Client: Which surface does this nanobody cover on its target, a DUF2267 domain-containing protein from Actinomycetes?

Target: MTPTGYPAFDSTLKKTNGILKQIERSYSWPKERRNQSYAALRVVLHTLRDRLTVEEAAQLSAQLPLLVRGIYFEGWDPSKVPIKMHRDDFLRRIRDDFPFELPDGIERLVGTTLEALRRHVTVGEWNDVRASLPKDLVAILP

Starting binder: QVQLVESGGGLVQAGGSLRLSCAASGSIISKSASGWYRQAPGKQRELVAAILIDGLISYADSVKGRFTLSRDNAKNTVYLQMNSLKPEDTAVYYCNVQWYEGYWGQGTQVTVSS

Backbone model:
């Protein structure tokens, strides 16, 4: 990654790329599949965002790296949230919006992506997100 | 049950253009990711282009700038406009829609001659 020359921009690029690389390493995807790790991050963020109330979504966003926060809010319609989702609905929505083939199925990808995200969010905020979700959905959060 | 009808393949000279179409039998194009894969002889199937529910489009690096994916939600159809075609683009092209269990077309041959 070529630095932008501005520390705040370089920092958020580094953090965002770190999340993508963690997903890629878990799947042994070469960097040429960055579109796949990006799609994973995007769809997982958007599905989680849409499960949360407006207030909960705003609270989580405050913990996200700057660029990740931008991805998280892209296309958000706060008038339609929270969308009620238990585990199967959550996974189905992600599967329906992830166009790449996965031999292991969508649940591993979701878990991998959430683990990568968790490492960049405070423990307290992550626990607050977990506390806001139904038990069967919490089971897939690390 | 979803049915996908692909069209638009064929033989074309290098530098030419083709437009692929994939019409779905139900109102599912707006509700799921969809797009096109291709498989050349002796190679693994690869994603060419996909459009997500919110309209974000992802392209394989090898086709960026030359191919344009679009959809018409009212007609339940996705299109792949392929310009500046190269012999390397020769493959069977498959429509894919990720609705629930996922659906694939039968494939349409695209052949680009030098």
């Amino acid at each position: 990654m070529t630095p932008t020359g501005y520390p705040a921009f370089d920092s958020t690029l580094k953090k965002t790329n770190g999340i993508l690389k963690q997903i890629e390493r878990s799947y042994s995807w070469p960097k040429e599949r960055r579109n796949q790790s990006y799609a994973a991050l995007r769809v997982v963020l958007h599905t989680l965002r849409d499960r949360l109330t407006v207030e909960e979504a705003a609270q989580l966003s405050a913990q996200l790296p700057l660029l990740v926060r931008g991805i998280y809010f892209e296309g958000w319609d706060p008038s339609k949230v929270p969308i009620k989702m238990h585990r199967d609905d959550f996974l189905r929505r992600i599967r329906d919006d992830f166009p790449f083939e996965l031999p292991d199925g969508i649940e591993r990808l979701v878990g991998t992506t959430l683990e990568a995200l968790r490492r960049h969010v405070t423990v307290g905020e992550w626990n607050d997100v977990r506390a806001s979700l139904p038990k069967d959905l919490v089971a897939i959060l690390p | 049950q979803v049915q996908l009808v692909e069209s638009g393949g064929g033989l074309v000279q290098a530098g030419g253009s083709l437009r692929l179409s994939c019409a779905a039998s139900g109102s599912i194009i707006s509700k799921s990711a969809s797009g096109w894969y291709r498989q050349a002889p002796g190679k693994q199937r690869e994603l060419v282009a996909a459009i997500l529910i919110d309209g974000l489009i992802s392209y394989a690096d090898s086709v960026k700038g030359r191919f344009t994916l679009s959809r018409d939600n009212a007609k339940n159809t996705v299109y792949l406009q392929m310009n500046s075609l190269k012999p390397e683009d020769t493959a069977v092209y498959y429509c894919n829609v990720q609705w629930y269990e996922g659906y694939w077309g039968q494939g349409t041959q695209v052949t680009v001659s030098s």

Consultant: It covers helical residues including target N35, R42, R92, D96 and D97, and the loop carrying P99, F100 and E101. Numbering is sequential along each chain, not by an antibody scheme. All structures and binding changes here are computed, with no measurement to confirm them.

Client: How would you categorise the first round's binder mutation, S32Y?

Consultant: Affinity-reducing, by prediction. In CDR1, S32 rests against target D96. Tyrosine may be too bulky there, but the variant has no reliable pose to confirm that.

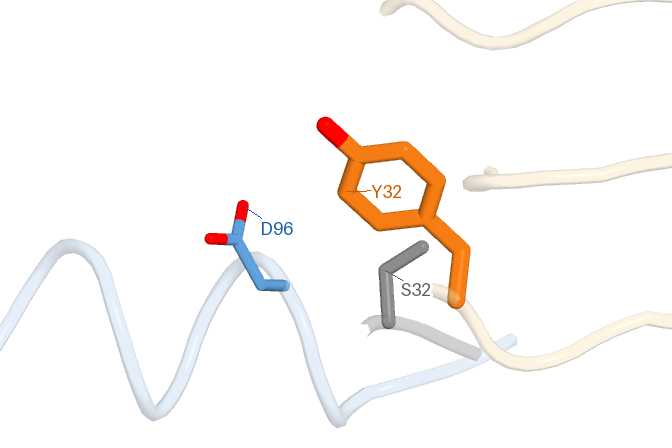
S32Y beside target D96, with the old side chain gray, the new one orange and target residues blue. Dashes in these pictures mark polar contacts in a single prediction; the text follows the consensus of the predictions, so the two can differ.

Client: Does Y100F, in CDR3, weaken the interaction?

Consultant: Yes, it is predicted to. Binder Y100 lies against target R92 and hydrogen-bonds to it, while its backbone bonds to target D96. Phenylalanine lacks the hydroxyl, a possible cause, though its placement is uncertain.

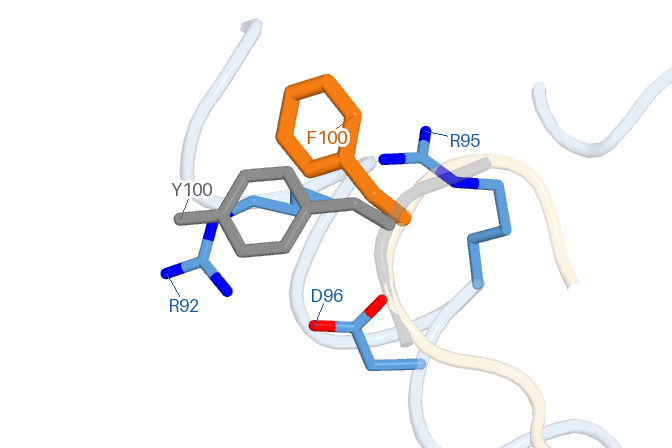
Y100F laid onto the earlier pose, with target R92, R95 and D96.

Client: Does Y100N make the binder stickier?

Consultant: No, less sticky in the model, with no dependable pose. Asparagine is polar but may be too short to reach target R92. The starting design remains the parent sequence.

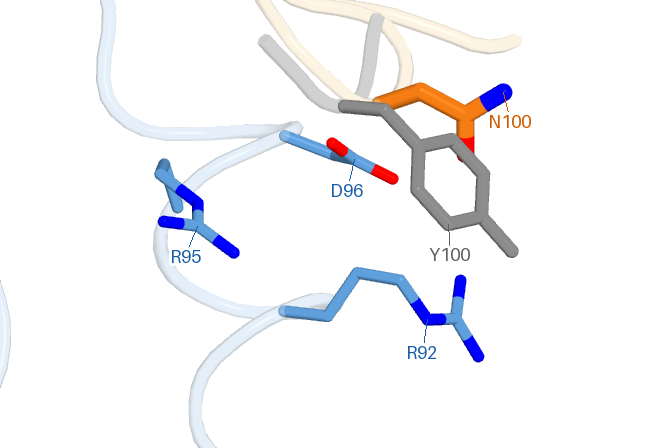
Y100N with target R92, R95 and D96.

Client: How would you class S32R, L52I and I53K together?

Consultant: As predicted to reduce affinity. Besides the S32 contact, they alter CDR2, where L52 touches target P99 and I53 meets target D97 through packing and a backbone hydrogen bond. The new contacts are unresolved, and no single mutation can be blamed.

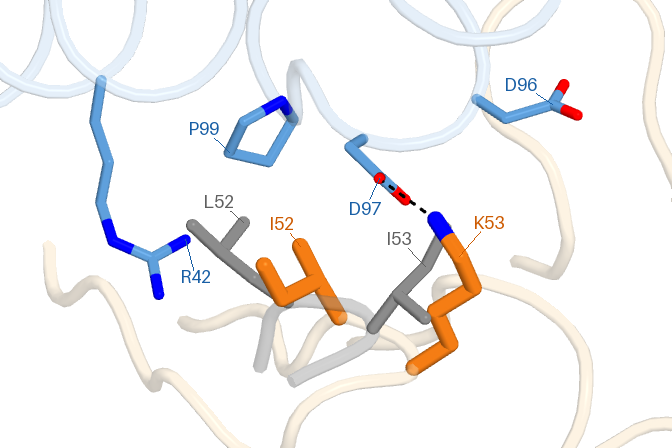
L52I and I53K with target R42, D96, D97 and P99.

Client: Does L52F weaken the interaction?

Consultant: No, the predicted interaction tightens greatly. Leucine touches only target P99, whereas phenylalanine also reaches A39, V43 and D97. The larger ring seems to fill a mostly nonpolar hollow between helices and loop. This becomes the parent sequence.

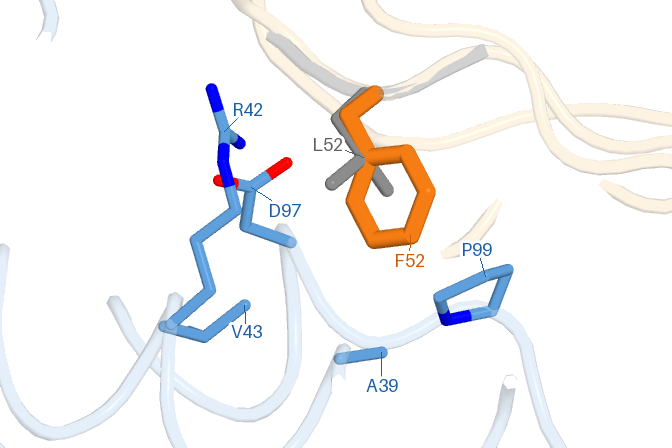
L52F with target A39, R42, V43, D97 and P99.

Client: Does L56Y, also in CDR2, make it stickier?

Consultant: Yes, stickier by prediction. Leucine leans on target R42; tyrosine keeps that contact and adds target Y38. A flat ring plausibly suits both the arginine and the aromatic neighbour. The parent sequence now carries F52 and Y56.

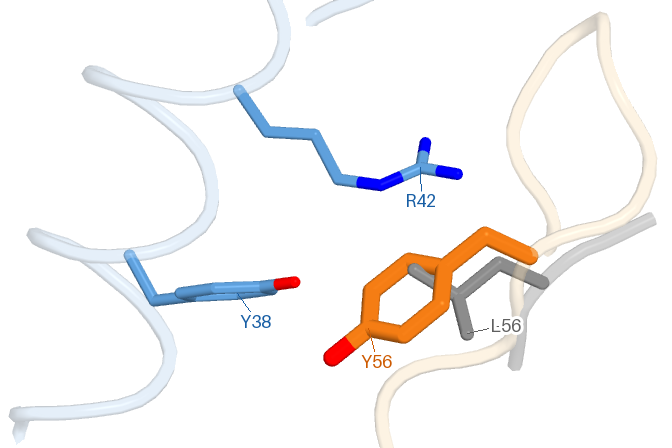
L56Y with target Y38 and R42.

Client: Which category does F52S fall into?

Consultant: Strongly affinity-reducing, as computed. Serine gives up the ring's packing and only grazes target D97. Binder A33 also loses target P99, and framework Y37 loses its packing and hydrogen bond with target E101. The ring may therefore help seat other parts of the interface.

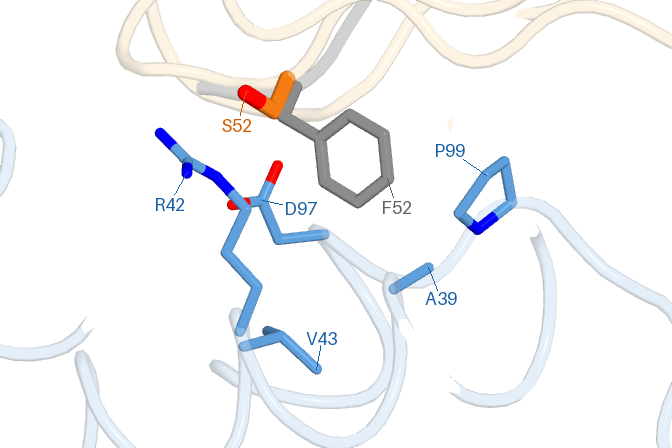
F52S with target A39, R42, V43, D97 and P99.

Client: Do I53Q, Y56V and Y100P weaken the interaction?

Consultant: Yes, predicted binding falls sharply, and no trustworthy pose emerges. Valine may not span target Y38 and R42 as tyrosine does, and proline could distort the backbone that bonds to target D96. Glutamine changes the side chain against target D97. This round cannot separate those effects.

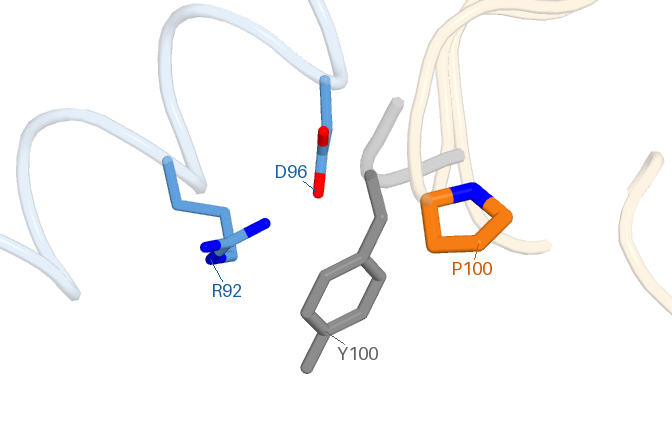
Y100P with target R92 and D96.

Client: Is the binder stickier with Y56L, S58H and Y59S, all in CDR2?

Consultant: No, far less sticky in the model. Leucine keeps target R42 but loses Y38. Histidine retains serine's hydrogen bond to target N35 and adds packing against target N35 and F100, while binder position 59 loses a faint touch on N35. Undoing L56Y probably contributes, but the contacts don't explain so large a drop.

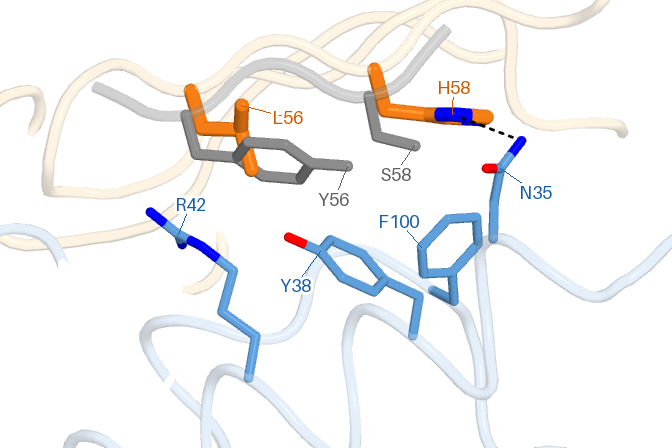
S58H and Y56L with target N35, Y38, R42 and F100.

Client: How would you categorise F52K?

Consultant: Heavily affinity-reducing, by prediction. The variant cannot be placed with confidence. Presumably a flexible, positive side chain is a poor substitute for a ring against nonpolar target A39, V43 and P99, especially near R42.

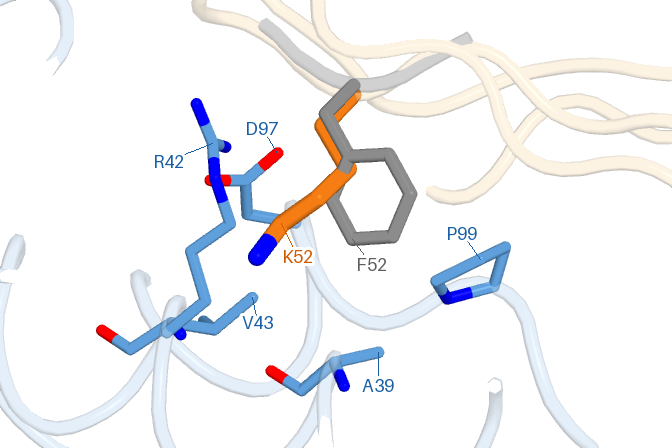
F52K laid onto the earlier pose, with target A39, R42, V43, D97 and P99.

Client: Do Y56W, N96Y and Y100I weaken the interaction?

Consultant: No, the modelled interaction tightens. Tryptophan keeps target Y38 and R42 and adds A39. In CDR3, binder Y96 sits against target P99, which asparagine hardly reaches. Binder I100 loses the packing on target R92 but keeps the backbone bond to D96.

Elsewhere, binder Q98 gains contact with target R95, while binder S32 and Y37 let go of target D96 and E101 respectively. Added aromatic packing may outweigh the losses, but no mutation earns the credit alone. All three enter the parent sequence.

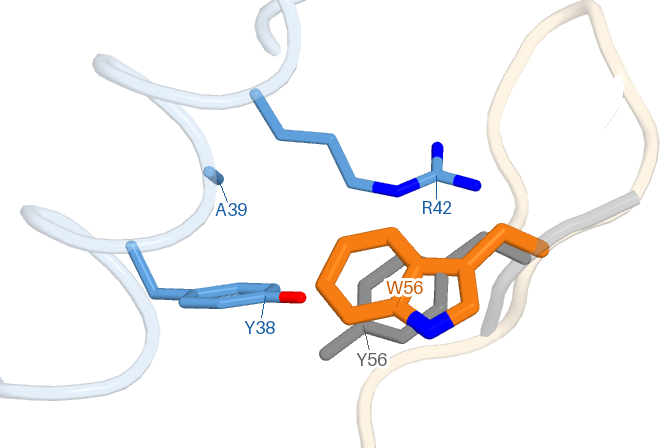
Y56W with target Y38, A39 and R42.

Client: Does A50L, in CDR2, make it stickier?

Consultant: No, it is expected to be much less sticky. Alanine's methyl group sits against target P99. Leucine probably overcrowds that spot, although there is no firm pose to show it.

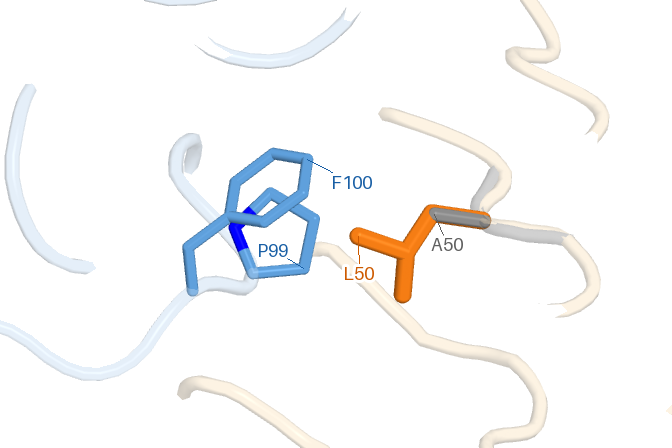
A50L laid onto the earlier pose, with target P99 and F100.

Client: What is the category for I53L, D54K and Y59R?

Consultant: Markedly affinity-reducing, as computed. Leucine preserves the contacts with target D97, and binder position 59 still only brushes target N35. The clearest change is that binder D54's salt bridge to target R42 disappears. Lysine pairs with target D50 instead, but lies near the like charge of target R49. That reversal is the likeliest cause, though it is not tested alone.

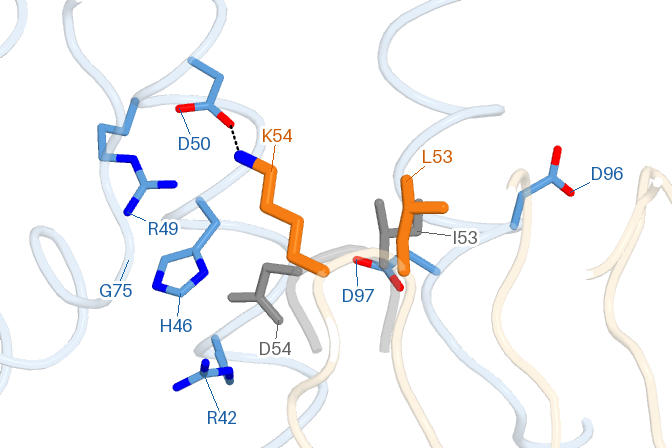
D54K and I53L with target residues including R42, R49, D50 and D97.

Client: Does A33M, in CDR1, weaken the interaction?

Consultant: Yes, severely, by prediction. Binder A33 makes a backbone-to-backbone hydrogen bond with target D96 and nestles against D97 and P99. Methionine's position is uncertain, but such a close approach probably leaves little room for it.

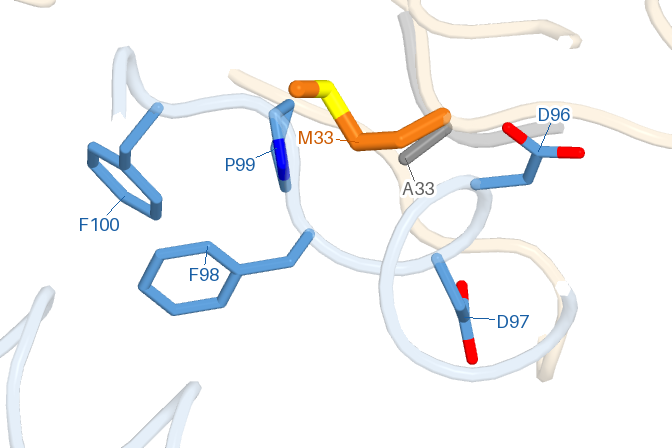
A33M laid onto the earlier pose, with target D96, D97, F98, P99 and F100.

Client: Do A33V, I53L and Y96F make the binder stickier?

Consultant: No, far less sticky in the model, with no settled pose. Branched valine may crowd alanine's site, leucine reshapes the side chain facing target D97, and phenylalanine removes the hydroxyl from the ring against target P99. Their separate costs are unknown.

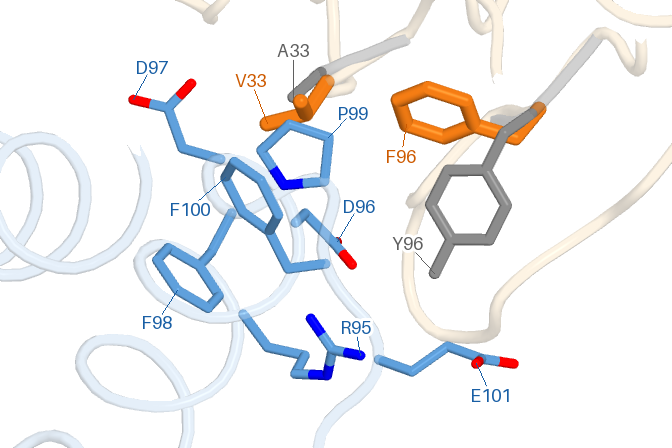
A33V and Y96F laid onto the earlier pose, with target R95 through E101.

Client: Which design comes out best overall?

Consultant: The one carrying L52F, L56W, N96Y and Y100I. It is predicted to bind far better than the start, and its interface is modelled with confidence.

Final binder: QVQLVESGGGLVQAGGSLRLSCAASGSIISKSASGWYRQAPGKQRELVAAIFIDGWISYADSVKGRFTLSRDNAKNTVYLQMNSLKPEDTAVYYCYVQWIEGYWGQGTQVTVSS

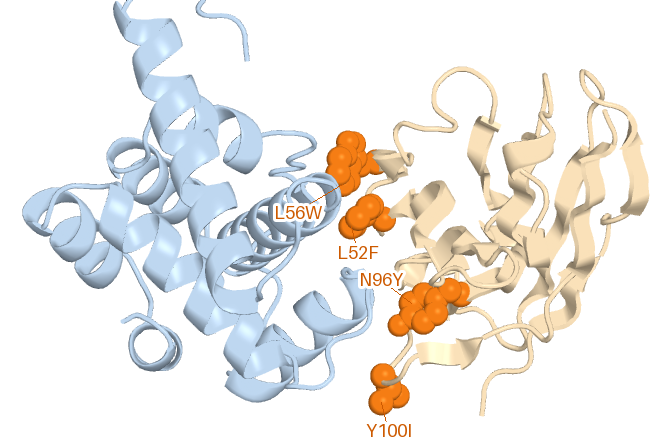
The final complex, with the target pale blue, the binder pale orange and side chains that differ from the start as orange spheres.

Client: So what does this target want from a binder?

Consultant: The predictions favor aromatic packing in CDR2: above all, phenylalanine at binder position 52, between target A39, V43 and P99, then a large ring at 56 against target Y38 and R42. Binder W56, Y96 and I100 are supported only as a set.

They also favor keeping alanine at binder positions 33 and 50, probably an acidic residue at 54 facing target R42, and the backbone bonds from binder 33, 53 and 100 to target D96 and D97. They disfavor serine or lysine at binder 52, added bulk at 32, 33 or 50, and phenylalanine or asparagine at 100. Proline at 100 and positive charge at 54 also look unfavorable, though that evidence comes only from combined mutations.